The starting design is a 91-residue minibinder, modelled against a sigma-70 family RNA polymerase sigma factor from Clostridium.

Target sequence: MNTNDEFRRVEAMLYNYKNTLAEIKILKRDLEILENDYRGTGAISYEEKTGKTNAFSSEVENEVIKRAEKIQRLKNKIRLKEIEIENIDDAIESLLDDEQLLVKERYFNKKSNKHVANLFNVAEQTACDYKSKVINKLMPLLISNSDYIQK

Starting design: SEEEYEDPDFESDEEQLEYVEDQMEEYEEEFEEKVEQGLLSESAIHVQEFRLEVLVEDYEQAQEFKEDGDGDSDQLRIMLYNIDRYMRDLE

Backbone model:
């Protein structure tokens, strides 16, 4: 990945920040539904289970295991997205107050460069240069040298 | 080759908007094909339906920005680039 690609990758992470937050909320709702179904299944009466063959009991156990694996995979997916958001939040916290405001206005609220220039009472070229400086500050914080995710 | 994704060159904002709209249609068609073929779990379908809603909303926001964004064509290009990238970011 070259430096221009890293710059655009950071921009994309910031532009998609709110979308990633929304995906986390949707996935958490899906997790709640999936976990409630599991609890309903776990409430099957003891009488129904004791009247079955070993083959039938093994099929029920396999379905419980498969559902537990789905739940765990969904939890892991949610956690990975939460870590991504935490990394962005931490990186932004390291910025000066004006730099944080620039990120919020330019990337989270998707405002024009002219809007930001007016906000800071500077020329448009100055606001553009400031944006580039802020993204360059964020690059080493968000583009890790050992970019690994535990699997 | 290890070529990274490269930004397409567009002659106008209108050309980029049309490109992104076409990509969104292909993305939706691919989704529908996968559903029809039984290739997606219910959870994957739910996430994908959400992503399609986000893409439509983000595209509409970009169109509004084109009209109201003070002629900031560079910002509009970046917004449209990120819609395209969101479609390619398979999660």
């Amino acid at each position: 990945m070259n430096t221009n690609d890293e710059f655009r990758r950071v921009e994309a992470m910031l532009y998609n920040y709110k979308n990633t937050l929304a995906e986390i909320k949707i996935l958490k709702r899906d997790l709640e539904i999936l976990e409630n179904d599991y609890r309903g299944t776990g409430a099957i009466s003891y009488e129904e289970k004791t009247g079955k063959t070993n083959a039938f009991s093994s099929e029920v156990e396999n379905e419980v295991i498969k559902r537990a694996e789905k739940i765990q995979r969904l939890k892991n997916k949610i956690r990975l997205k939460e870590i991504e958001i935490e990394n962005i939040d931490d990186a932004i916290e390291s910025l000066l107050d004006d730099e944080q405001l620039l990120v919020k206005e330019r990337y989270f609220n998707k405002k024009s460069n002219k809007h930001v220039a007016n906000l800071f009472n500077v020329a448009e070229q100055t606001a553009c240069d400031y944006k580039s400086k802020v993204i360059n500050k964020l690059m080493p914080l968000l583009i890790s040298n050992s970019d690994y995710i535990q699997k | 080759s290890e070529e990274e994704y490269e930004d397409p060159d567009f002659e106008s904002d209108e050309e980029q908007l049309e490109y992104v709209e076409d990509q969104m249609e292909e993305y939706e068609e691919e989704f529908e094909e996968k559903v029809e073929q039984g290739l997606l779990s219910e959870s994957a379908i739910h996430v994908q339906e959400f992503r399609l809603e986000v893409l439509v909303e983000d595209y509409e926001q970009a169109q509004e920005f084109k009209e109201d964004g003070d002629g900031d064509s560079d910002q509009l290009r970046i917004m449209l680039y990120n819609i395209d990238r969101y479609m390619r970011d398979l999660e």

Binder helix 2 lies along the target from N19 to D30, and helix 3 covers target R8 through N16. Acidic binder residues form salt bridges with target R8, R106 and K110. All structures and binding effects here are model predictions, and experiments could show something different.

## Design 1: H46->Y + R85->S

Binder H46 packs against target D30 and hydrogen-bonds to it, while binder R85 sits near the like-charged target R9. The predicted effect is strongly negative, and no reliable pose emerges. Tyrosine may be too long to keep the D30 bond, but the two effects cannot be separated.

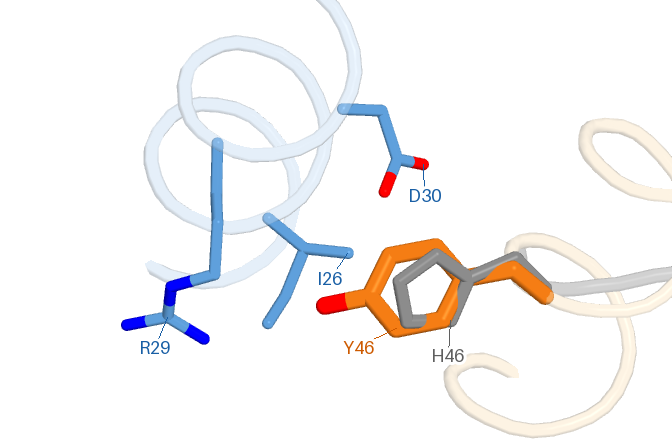
H46->Y overlaid on the starting pose near target I26, R29 and D30, with the old side chain gray, the new one orange and the target blue. These views use one predicted model apiece and draw its polar contacts as dashes; only those that persist from model to model count as bonds in the text.

## Design 2: Q61->N + R85->Q

Binder Q61 only grazes target K110, and binder R85 is close to target R9. Predicted binding is stronger, and this becomes the current lead. N61 makes no lasting contact, while Q85 packs against target A12. Binder D74 and R77 gain salt bridges to target R106 and E11, though some packing elsewhere is lost. Relief of repulsion from R9 is a plausible reason, but neither replacement is tested alone.

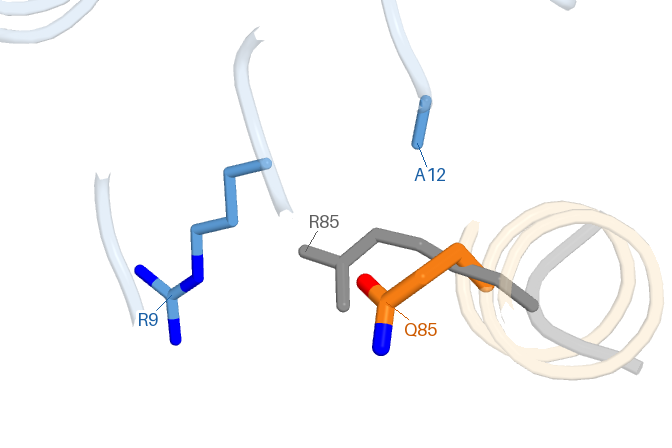
R85->Q beside target R9 and A12.

## Design 3: F50->L

The ring of binder F50 rests on target N19, A22, E23 and I26. Its replacement is computed to be highly unfavorable, leaving the pose uncertain. Leucine is also hydrophobic, but probably lacks the broad face needed to span this patch.

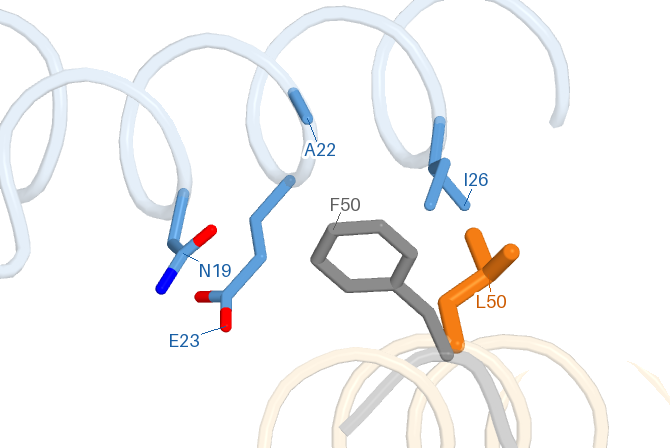
F50->L overlaid on the lead's pose, with target N19, A22, E23 and I26.

## Design 4: H46->R + Y86->K

Binder H46 bonds to target D30. Binder Y86 lies across target N16, N19 and E23, hydrogen-bonding to the last. Predicted binding is much weaker, with no dependable pose. Both new side chains could in principle pair with the nearby acids, so ring shape may matter more than charge at one or both sites.

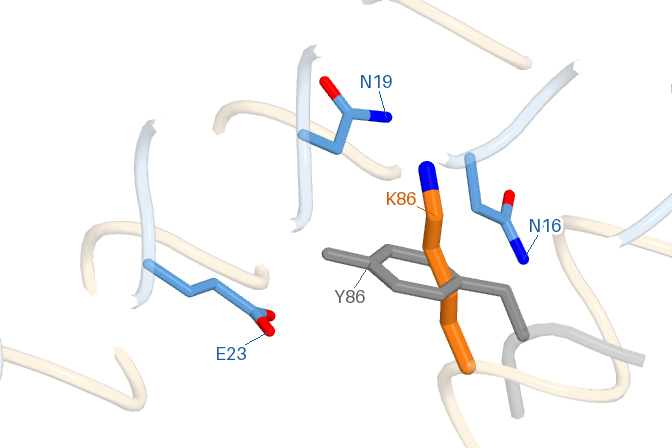
Y86->K near target N16, N19 and E23.

## Design 5: N82->D

Binder N82 packs against target Y15 and hydrogen-bonds to target N16. The predicted effect is sharply negative, and the binder cannot be placed with confidence. Aspartate keeps the size but loses the amide's hydrogen-bond donor, and its charge may be costly to bury.

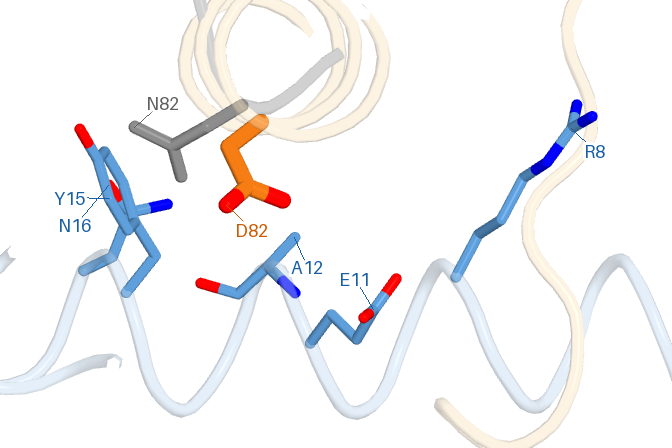
N82->D overlaid on the lead's pose, with target A12, Y15 and N16 among its neighbours.

## Design 6: H46->N

The contact between binder H46 and target D30 is now changed alone. This is computed to be very unfavorable and gives no trustworthy pose. Asparagine can donate a hydrogen bond, but likely lacks histidine's reach and packing surface. The result fits a role for position 46 in designs 1 and 4.

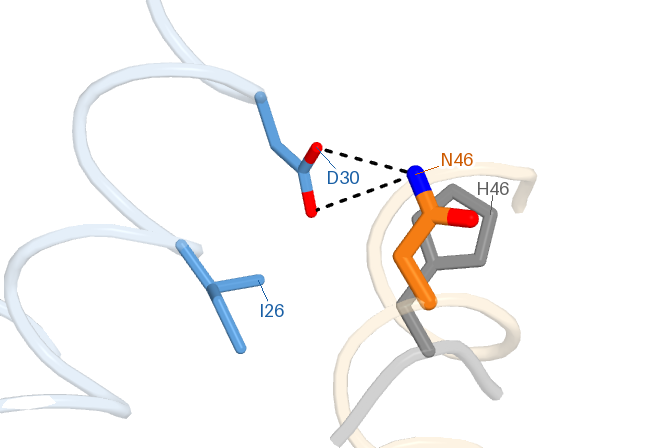
H46->N near target I26 and D30.

## Design 7: V47->H

Binder V47 nestles against target E23 and L27. With histidine, predicted binding is weaker. H47 touches the same pair and binder S43 gains a hydrogen bond to target D30, but binder F50 and Y86 both lose contact with target N19. The larger, more polar ring may nudge the helices out of position.

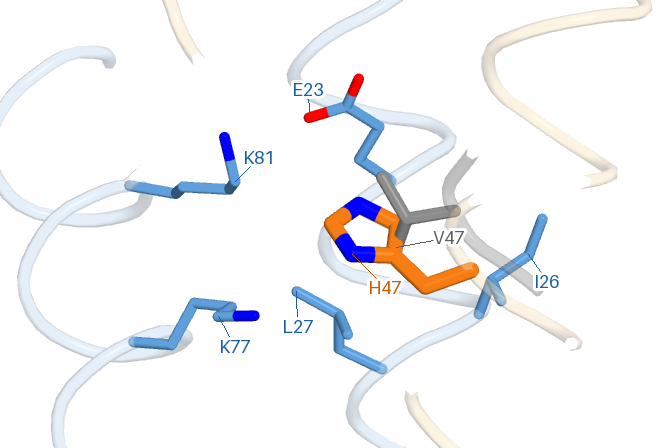
V47->H with target E23, I26, L27, K77 and K81.

## Design 8: V47->A

The same valine, on target E23 and L27, is shortened. The predicted effect is heavily negative, and the pose becomes unreliable. Alanine probably leaves a gap against L27. Together with design 7, this suggests a site suited to a medium-sized nonpolar side chain.

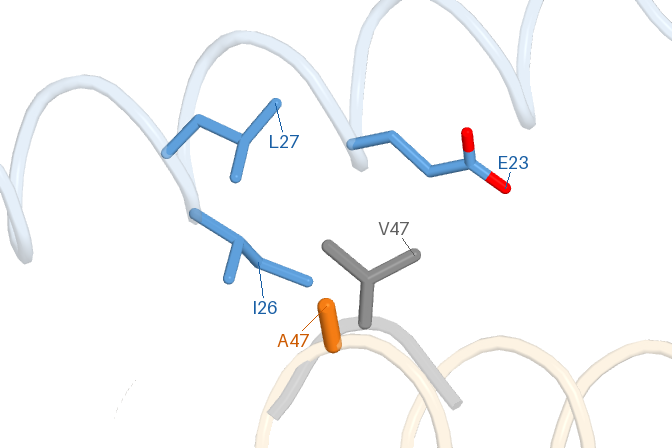
V47->A overlaid on the lead's pose, with target E23, I26 and L27.

## Design 9: Y5->F

Binder Y5 lies in a loop and has no persistent contact with the target. Predicted binding is essentially unchanged, and the lead stays. F5 also keeps clear of the target, so the hydroxyl appears to contribute little.

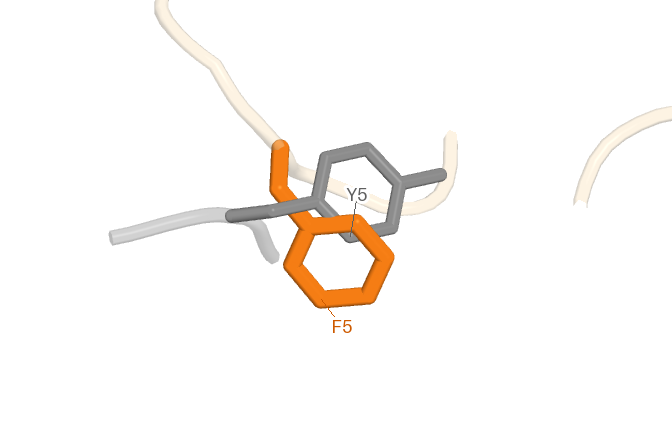
Y5->F, with no target residue near enough to show.

## Design 10: Y27->K + R77->E

Binder Y27, in helix 1, is off the interface. Binder R77 forms a salt bridge with target E11 but lies near the positive target R8 and K131. The predicted effect is neutral, so neither replacement is kept. K27 stays off the target, while E77 pairs with R8. Binder D7 loses its own bridge to R8, and two other contacts go, so the new pairing may be merely a trade.

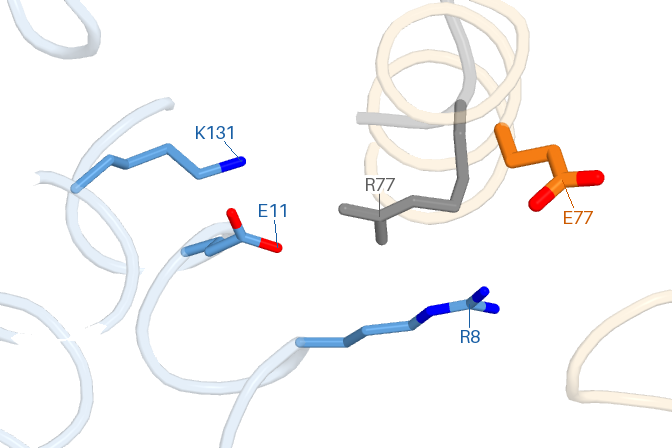
R77->E among target R8, E11 and K131.

## Design 11: D70->Q

Binder D70, in a loop, just brushes target K114. Predicted binding stays about level, and the lead is retained. Q70 finds no stable partner, and the salt bridges from binder D74 to target R106 and binder R77 to target E11 disappear. The contacts do not explain why these losses cost so little.

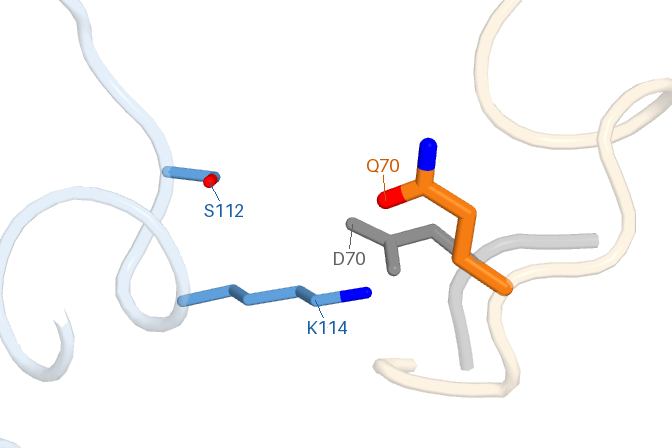
D70->Q near target S112 and K114.

## Design 12: S43->L + R51->H

Binder S43 sits against target D30. Binder R51 packs on target E23 and forms a salt bridge with it, though target K81 is close. The pair is computed to be strongly unfavorable, with no convincing pose. Leucine may crowd D30, and the shorter, mostly neutral histidine probably cannot keep the bridge. Either could be responsible.

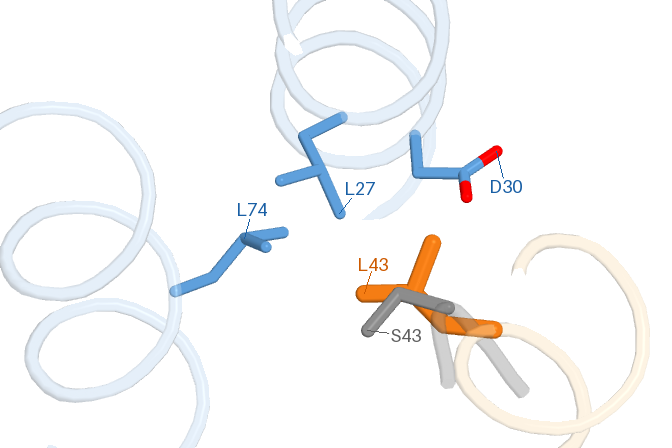
S43->L overlaid on the lead's pose, with target L27, D30 and L74.

## Design 13: Q75->L

Binder Q75, in helix 3, hydrogen-bonds to target R106. Predicted binding is much stronger, making this the current lead, with N61 and Q85 carried along. L75 packs against target Y15. Binder D72 now forms a salt bridge with R106, and binder D70 engages target S112 and K114, while binder R77 and N82 lose contact with target E11 and Y15, respectively. Leucine likely suits the aromatic surface of Y15 and leaves R106 to a charged partner.

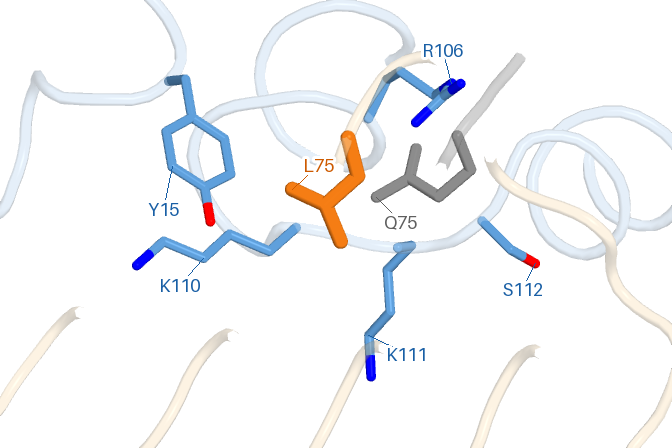
Q75->L with target Y15, R106, K110, K111 and S112.

## Design 14: D7->Y + Y86->N

Binder D7 forms a salt bridge with target R8, and in this lead binder Y86 only skims target N16. The predicted effect is strongly negative, and no clear pose is found. Tyrosine cannot keep the R8 bridge, and Y86 may matter more than its light contact suggests. The loss cannot be assigned to either alone.

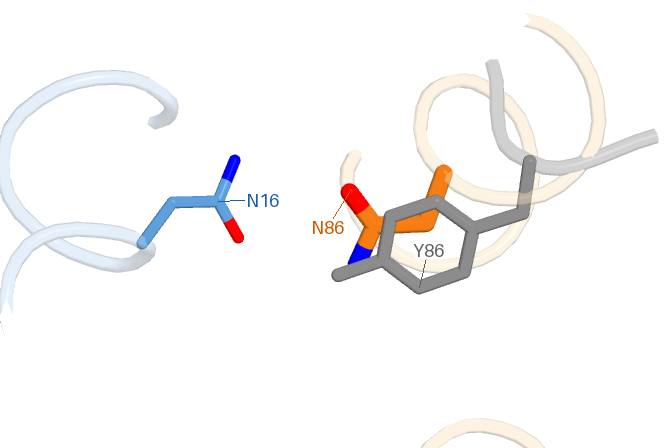
Y86->N near target N16.

## Design 15: E36->A

Binder E36, in helix 1, has no regular contact with the target. Predicted binding hardly moves, and the replacement is not adopted. A36 is also off the interface, which probably explains the indifference.

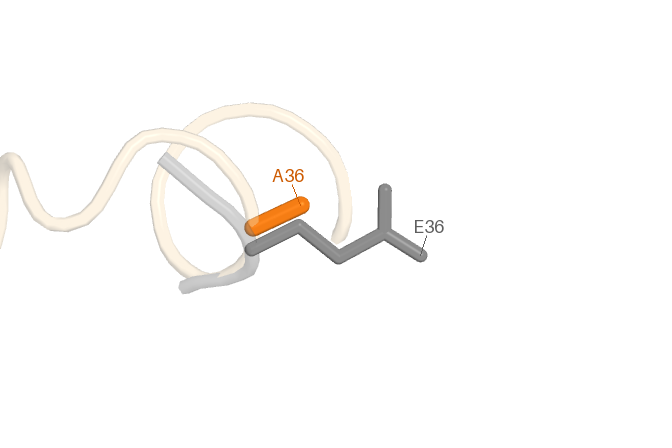
E36->A, with no target residue within drawing range.

## Design 16: I78->L

Binder I78 packs against target E11, A12 and Y15. The change is computed to be about neutral, so isoleucine stays. L78 keeps A12 and Y15 but not E11, and binder H46 and Y81 lose packing on target D30 and R8. Either isomer seems able to cover the nonpolar part of this site.

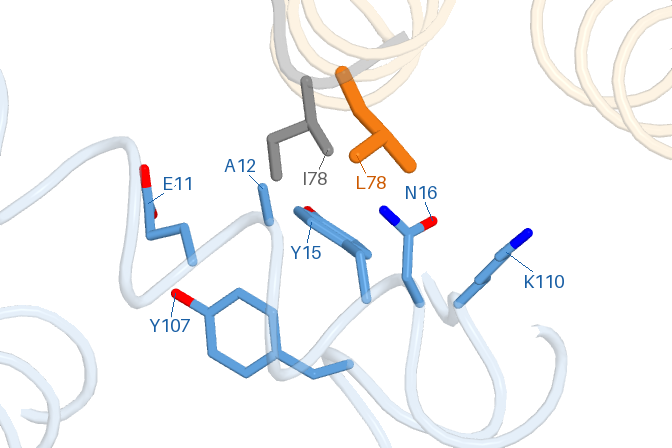
I78->L with nearby target residues including E11, A12, Y15 and N16.

## What this target wants

The best design overall is design 13, which carries Q61->N + Q75->L + R85->Q. Its predicted binding is much stronger than at the start, and its interface is modelled with confidence.

Final sequence: SEEEYEDPDFESDEEQLEYVEDQMEEYEEEFEEKVEQGLLSESAIHVQEFRLEVLVEDYENAQEFKEDGDGDSDLLRIMLYNIDQYMRDLE

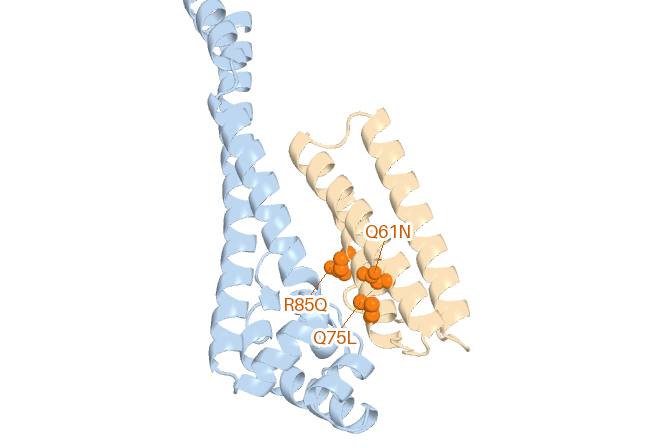
The final complex, with the target pale blue, the binder pale orange and the side chains changed from the start as orange spheres.

On binder helix 2, the predictions favor histidine at 46 against target D30, valine at 47 against target L27, and an aromatic ring at 50 across target N19 to I26. They disfavor shrinking any of these, or putting histidine at 47. Binder S43 and R51, the latter paired with target E23, look worth keeping, though they were only replaced together.

On helix 3, the predictions favor leucine at 75 and isoleucine or leucine at 78 against target Y15, and a neutral amide rather than an acid at 82 beside target N16. Glutamine at 85 may suit the area near target R9 better than arginine. Both designs that replace binder Y86 fare poorly, though each carries a second replacement.

Around this core, binder D7, D58, D72 and D74 pair with target R8, K110, R106 and K131, although individual salt bridges can shift with little predicted effect. The replacements at binder positions 5, 27 and 36, away from the target, bring no predicted gain.